The binding site on the ArsR regulatory protein of Lunatibacter salilacus posed a problem of mixed chemistry. Acidic, basic and amide side chains lay among aliphatic and aromatic ones, so a 91-residue minibinder had to cover nonpolar surface while accommodating the polar groups beside it. All structures and binding effects reported here were computed, not measured.

Target sequence: MRLTRFNLSIGTQLMKALGDEARLRVLNLLINRGPMTISDLEHILDFTQTKTSRHVTYLKNSGMLTFQKLDQWVIYMIKDEVYEVINRFIDFVEKDATLKNDLEVYETLHTNRELAKNKISAHRWQQLRNI

Starting binder: GERVFDIDVRSKGRRVRLPVVVRVIGEKLRIEIDVSEEDAKSIERKARHVAGYKGLNSAEVEAHPTPDGVRIVVKIFREHAEEFLRRLQRL

Backbone model:
């Protein structure tokens, strides 16, 4: 059984992290499409690099995101400990037109193989076969 | 061959038992997880999250409508499948 209990401090930090439209757009992509790079978030959301980095860093420092390095890429993902709370919160706003559009932009770029996520998958496939 | 079994995955704060069919296709496994409409979104999100872990990011996740809900299909190297399912059940 996984423990999901938070204290007041952690709970307050979570609510502050969720209280921003740009950060909710980031979390919506990560929850619905899985982990991705800052460059992909930047392209999908049409944010500047500075705006994207600021919000992703805020989420990481608030305990909402972690990252993994894979070759030259840094892939951000929602931490398992807060996954269920974030998942449930995004459900409350999932029908928002902006959030729906963000997922459609993702699908277009992914189908056209324009995301780093596409390159990461192909690179890992080649690496595993050569080993 | 073909393996058929159940896994337990958390959805919306409760455990749900999901039927799984696994087939070998060359160097990969095709893992089919049948999910009710009520739980489909939750489980698909978890599968995509798990597929992002280092060592599992070669996994391809698809979701296909079925009469009773959704079939989630994961194509993954054989040696990675146990870890994928373990993480999915733990999350």
């Amino acid at each position: 059984m996984r423990l999901t209990r938070f204290n007041l401090s952690i709970g307050t930090q979570l609510m502050k992290a969720l209280g921003d439209e740009a950060r909710l757009r980031v979390l919506n992509l990560l929850i619905n499409r899985g982990p991705m790079t800052i460059s992909d978030l930047e392209h999908i959301l049409d944010f500047t690099q500075t705006k994207t980095s600021r919000h992703v860093t805020y989420l990481k420092n608030s305990g909402m995101l972690t990252f993994q390095k894979l070759d030259q890429w840094v892939i951000y993902m929602i931490k398992d400990e807060v996954y269920e709370v974030i998942n449930r919160f995004i459900d409350f706003v999932e029908k928002d037109a902006t959030l729906k559009n963000d997922l459609e932009v993702y699908e277009t770029l992914h189908t056209n193989r324009e995301l780093a996520k596409n390159k990461i998958s192909a690179h890992r496939w080649q690496q595993l076969r050569n080993i | 061959g073909e393996r058929v079994f159940d896994i337990d995955v958390r959805s919306k704060g409760r455990r749900v038992r999901l039927p799984v069919v696994v087939r070998v296709i060359g160097e990969k496994l095709r893992i089919e997880i049948d999910v009710s409409e009520e739980d489909a979104k939750s489980i698909e999100r978890k599968a995509r999250h798990v597929a992002g872990y280092k060592g599992l990011n070669s996994a391809e996740v698809e979701a296909h409508p079925t009469p009773d809900g959704v079939r989630i299909v994961v194509k993954i190297f054989r040696e990675h499948a146990e870890e994928f399912l373990r993480r999915l059940q733990r999350l």

The first mutant, R45F with L91D, was predicted to bind far worse than the starting design. Binder Arg45, in the first helix, had packed against target Ile31 and Asn32, hydrogen-bonded to Asn32 and Asn87, and formed a salt bridge with Asp91. Binder Leu91 had rested on target Asp80 and Tyr83. Phenylalanine cannot make those polar bonds, and the new aspartate risked repelling Asp80. No reliable complex emerged, and either mutation could have been responsible.

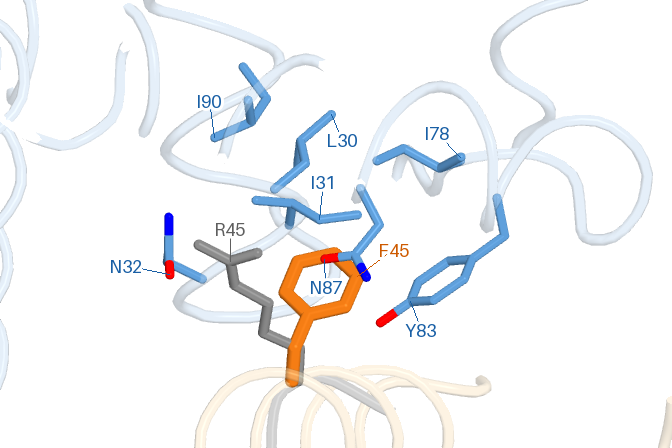
R45F laid onto the earlier pose near target Ile31, Asn32 and Asn87, with the old side chain gray, the new one orange and target residues blue. The close-ups each come from a single predicted structure, whose polar contacts are dashed; the description keeps to bonds found in a majority of the models.

For the G52N mutant, predicted affinity declined sharply. Binder Gly52, at the end of the first helix, had only grazed target Pro35 and Gln68. Asparagine packed on Pro35, and binder Arg87 gained a salt bridge to target Asp80. However, binder His49 lost its packing on Met77 and binder Tyr53 its hydrogen bond to Asp80, suggesting that the added side chain displaced its neighbors.

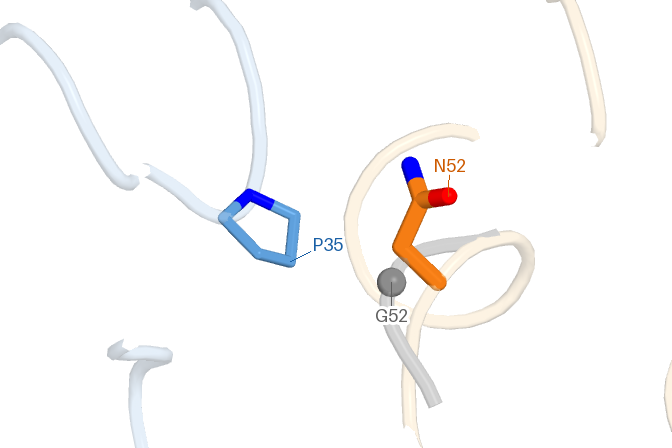
G52N beside target Pro35.

R45V with F77L greatly weakened predicted binding. Valine lacks arginine's reach and charge, and leucine is smaller than binder Phe77, a strand residue that had packed on target Trp125 and Leu128. The mutant had no dependable pose, and the two effects could not be separated.

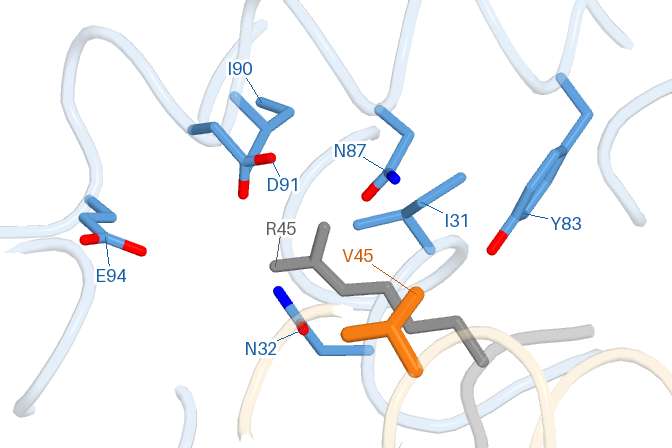
R45V with target Ile31, Asn32, Asn87 and Asp91.

Grafting R45D and K46R onto the working design severely loosened its modelled grip. Binder Lys46 had packed on target Tyr83 and made a backbone hydrogen bond with it. Arginine conserved the charge there, whereas aspartate reversed the charge facing target Asp91. The reversal was the likelier cause, although it was not tested alone and no trustworthy pose was obtained.

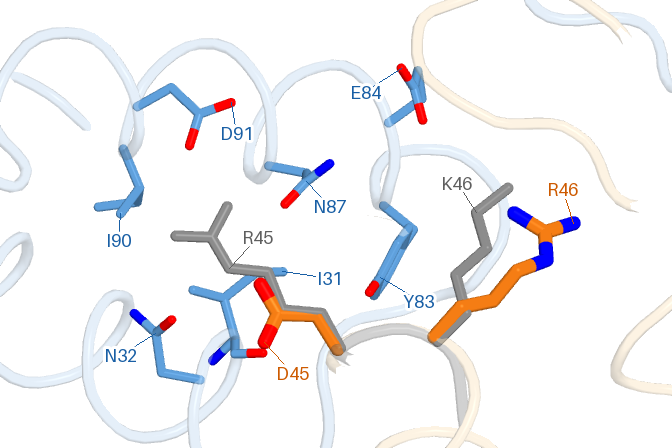
R45D and K46R laid onto the earlier pose near target Asn32, Tyr83, Asn87 and Asp91.

With K28V, the computed verdict was improved binding. Binder Lys28, in the third strand, had packed on target Trp125, and valine did the same, so the contacts alone did not explain the gain. Valine suits a strand and may have offered the indole ring a firmer, uncharged surface. K28V was carried into the working design.

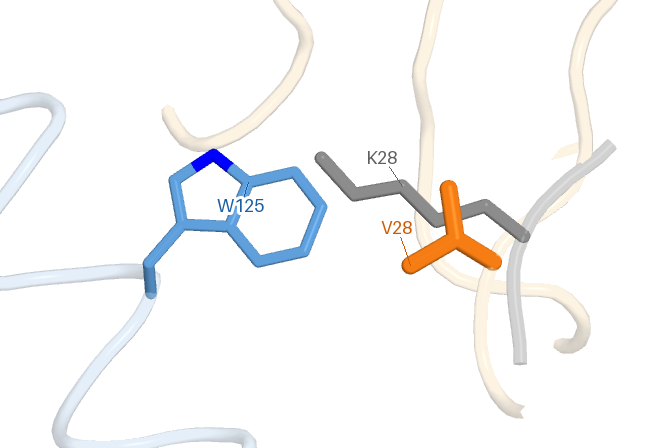
K28V beside target Trp125.

For the mutant combining Y53F and E60S, predicted affinity declined. Binder loop residue 53 still packed on target Met77 but, without its hydroxyl, lost the hydrogen bond to Asp80. Binder Glu60, in the fourth strand, had packed on and hydrogen-bonded to target Trp125, whereas the shorter serine made no lasting contact. Binder His49 also left Met77. Either mutation may have contributed.

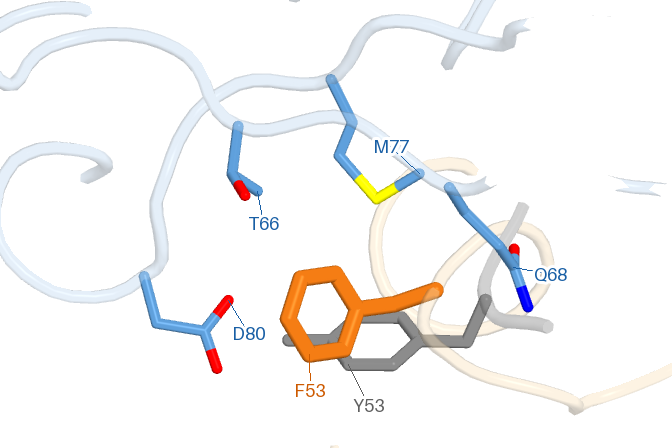
Y53F with target Gln68, Met77 and Asp80.

R45Y weakened predicted binding substantially. In the working design, binder Arg45 formed salt bridges with both target Asp91 and Glu94, and no credible pose remained once it alone was replaced. A rigid, neutral phenol evidently could not stand in for a flexible chain ending in a positive charge.

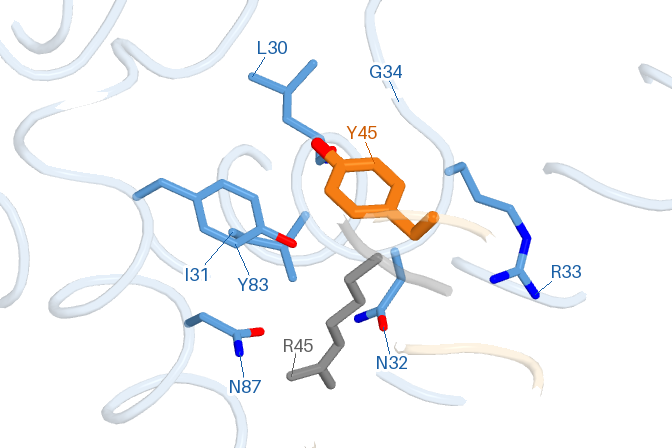
R45Y with target Ile31, Asn32, Tyr83 and Asn87.

Introducing H80T left the modelled grip essentially unchanged. Neither histidine nor threonine at this position in the binder's second helix made steady contact with the target, consistent with the neutral result. The mutation was not retained.

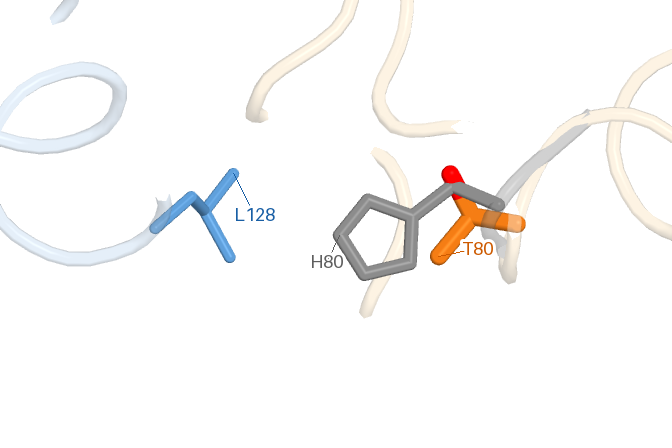
H80T with target Leu128.

For S42D with R90E, the predicted verdict was stronger binding. Binder Ser42, in the first helix, had only brushed target Tyr83. Aspartate gained a hydrogen bond to target Asn87 and a salt bridge with Arg88. These apparently outweighed its proximity to the acidic Glu84 and Asp91, and a new approach of binder Arg45 to the like-charged Arg88. Binder position 90, in the second helix, had no persistent target contact before or after. The contacts thus pointed to Asp42, but R90E also made the binder more negative, and neither was tested alone. Both joined K28V in the working design.

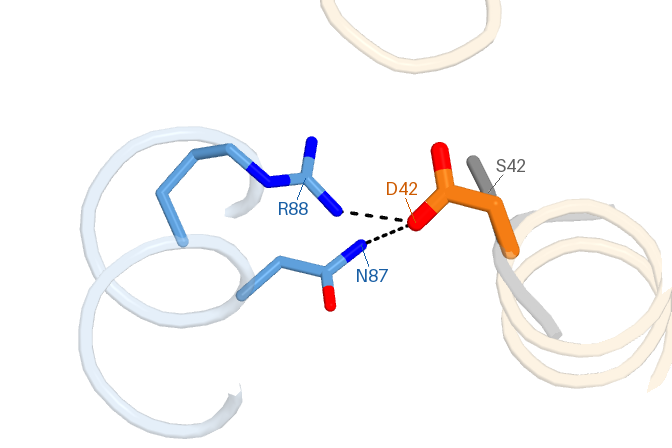
S42D with target Asn87 and Arg88.

For the mutant carrying R45N and I76L, computed affinity declined. Asparagine kept the packing on target Ile31 and the hydrogen bond to Asn32, but lost the bond to Asn87 and both salt bridges. Binder strand residue 76 lost a marginal contact with target Trp125. Binder His49 gained a hydrogen bond to the Ile78 backbone, while binder Lys46, Gly52 and Glu60 lost theirs to target Tyr83, Gln68 and Ser121, respectively. The shorter side chain at 45 was the probable cause, though I76L may have contributed.

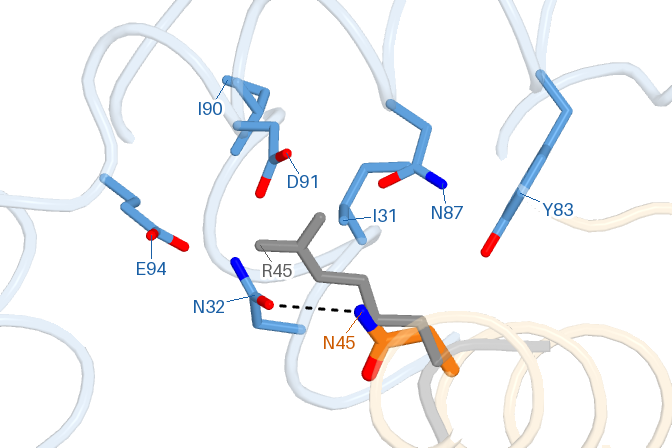
R45N with target Ile31, Asn32, Asn87, Asp91 and Glu94.

H49F weakened predicted binding by a wide margin. Binder His49, in the first helix, had packed on target Met77, Ile78 and Tyr83 while hydrogen-bonding to Asp80. Phenylalanine packed on Ile78, Asp80 and Tyr83, placing a nonpolar ring against a carboxylate to which it could not donate a hydrogen bond. Binder Lys46 lost its backbone bond with Tyr83 and binder Arg48 its packing on Arg33, although binder Gly55 gained a backbone bond with Gln68. The site appeared to need a ring with a polar edge.

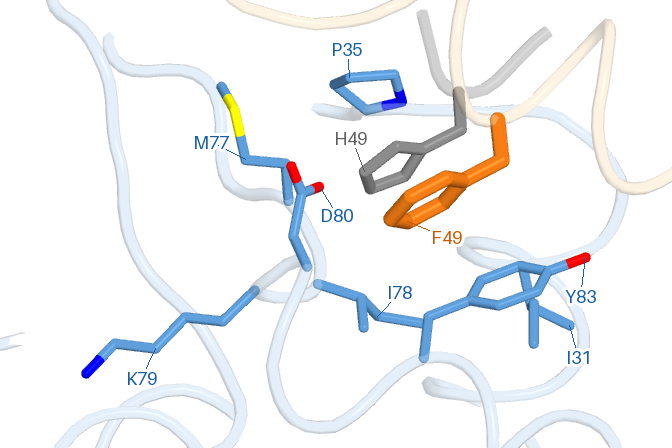
H49F with target Met77, Ile78, Asp80 and Tyr83.

Grafting G52L onto the working design loosened its predicted grip. Leucine packed on target Pro35 and Ile75 but gave up the backbone hydrogen bond that glycine now made with Gln68. Gains elsewhere, including binder Val28 on target Leu128 and binder Glu60 on Trp125, did not compensate. As with G52N, binder His49 left Met77 and binder Tyr53 lost its bond to Asp80. Polar and nonpolar replacements therefore caused the same disruption, implying a lack of room.

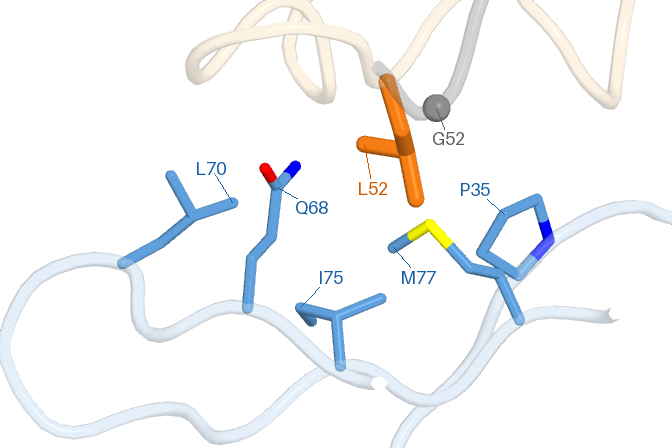
G52L with target Pro35, Gln68 and Ile75.

With R45A and K54R, the computed verdict was much poorer binding. Alanine only skimmed target Ile31 and Tyr83, making none of arginine's polar bonds. Binder loop residue 54 exchanged a backbone hydrogen bond with target Gln68 for glancing contacts with Gln68, Lys69 and Leu70. New bonds from binder His49 to target Ile78 and binder Glu60 to Trp125 did not offset these losses. The result matched earlier changes at 45, but the share due to K54R was unknown.

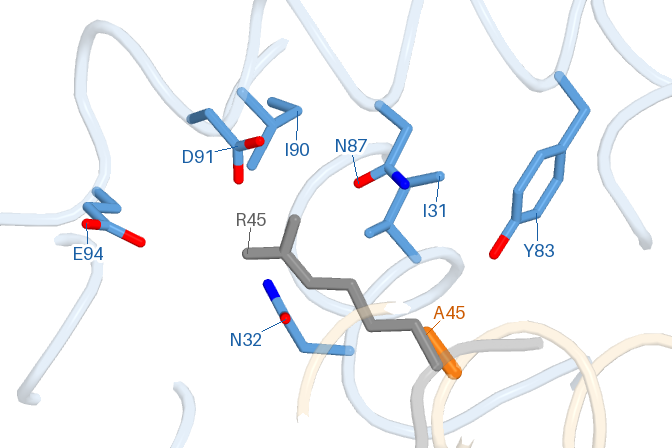
R45A with target Ile31, Asn32, Tyr83 and Asp91.

For the mutant with H49A and L91M, predicted affinity fell steeply. Alanine removed both the ring that packed among target Met77, Ile78 and Tyr83 and the group that bonded to Asp80. Methionine was a milder change at the binder's terminus, making H49A the likelier cause, but no reliable pose was available to check this.

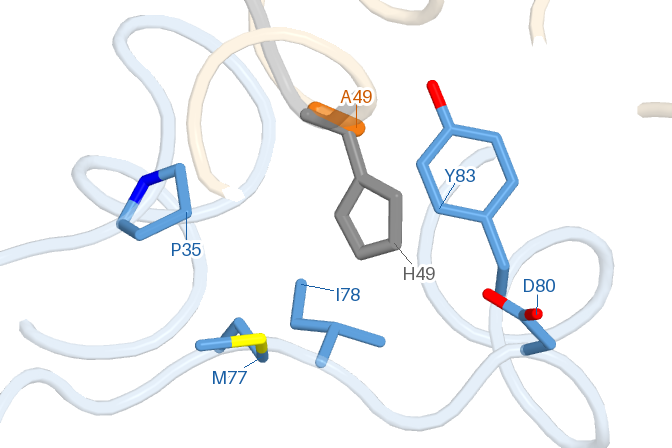
H49A with target Met77, Ile78, Asp80 and Tyr83.

K41Y with R45M greatly weakened modelled binding. Binder Lys41, one helical turn from Arg45, had also formed salt bridges with target Asp91 and Glu94. Methionine kept a long, flexible chain, but the two mutations together removed both positive partners of these acids. This plausibly explained the absence of a convincing complex, without showing which loss mattered more.

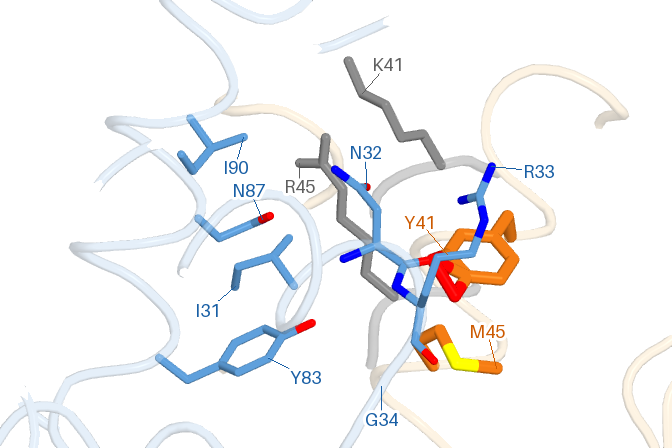
R45M and K41Y with target Ile31, Asn32, Tyr83 and Asn87.

Placing R45H in the working design loosened its predicted grip considerably. Histidine still packed on target Ile31 and Asn32 and hydrogen-bonded to Asn32, but it lost Asn87 and both salt bridges. Binder Gly52 and Glu60 also lost their bonds to target Gln68 and Ser121, while new packing appeared on target Met1 and Arg124. This single mutation suggested that arginine's reach and charge were important, although the contacts did not explain why the loss exceeded that of the R45N double mutant.

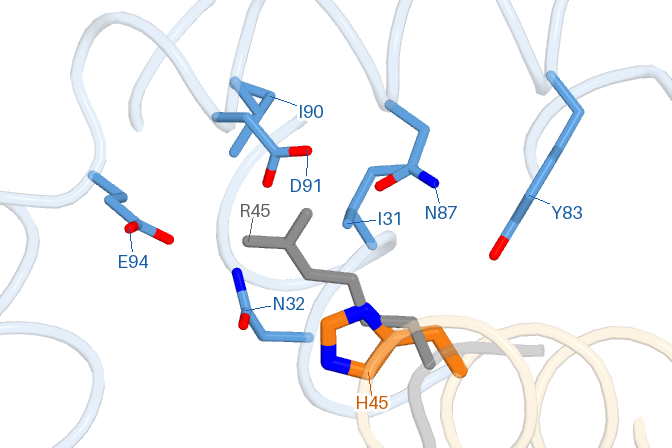
R45H with target Ile31, Asn32, Asn87, Asp91 and Glu94.

For Y53Q, the predicted verdict was weaker binding. Glutamine preserved the hydrogen bond to target Asp80 but lost tyrosine's packing on Met77 and Asp80. Binder His49 left Met77 and binder Lys54 lost its backbone bond with Gln68, although binder Glu60 regained contact with Trp125. Together with the Y53F double mutant, this suggested that both the ring and its hydroxyl contributed.

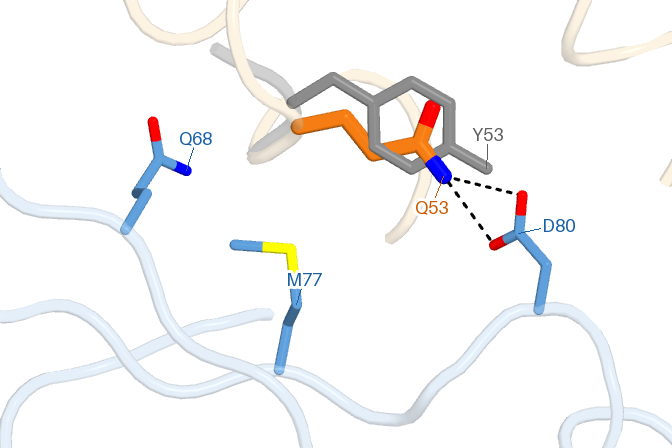
Y53Q with target Gln68, Met77 and Asp80.

The best design overall carried K28V, S42D and R90E. It was predicted to bind far better than the starting binder, with a confidently modelled interface.

Final binder: GERVFDIDVRSKGRRVRLPVVVRVIGEVLRIEIDVSEEDAKDIERKARHVAGYKGLNSAEVEAHPTPDGVRIVVKIFREHAEEFLRRLQEL

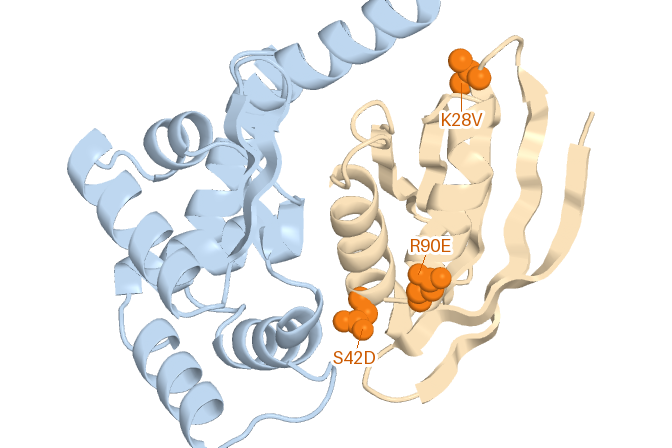
The final complex, with the target pale blue, the binder pale orange and the side chains that differ from the start shown as orange spheres.

The predictions favored an interface built around the binder's first helix and the loop after it. Binder position 45 called for arginine, which packed on target Ile31 and Asn32, bonded to Asn32 and Asn87, and joined binder Lys41 in pairing with Asp91 and Glu94. Binder His49 and Tyr53 each supplied a ring against target Met77 and a polar group for Asp80, while position 52 did best as glycine. Aspartate at binder position 42, facing target Asn87 and Arg88, was favored in combination with Glu90. At target Trp125, valine was preferred to lysine at binder position 28, with binder Phe77 providing further packing. The changes to avoid, according to the predictions, were replacing Arg45, adding a side chain at 52, and giving up either the ring or the hydrogen-bonding group at 49 or 53.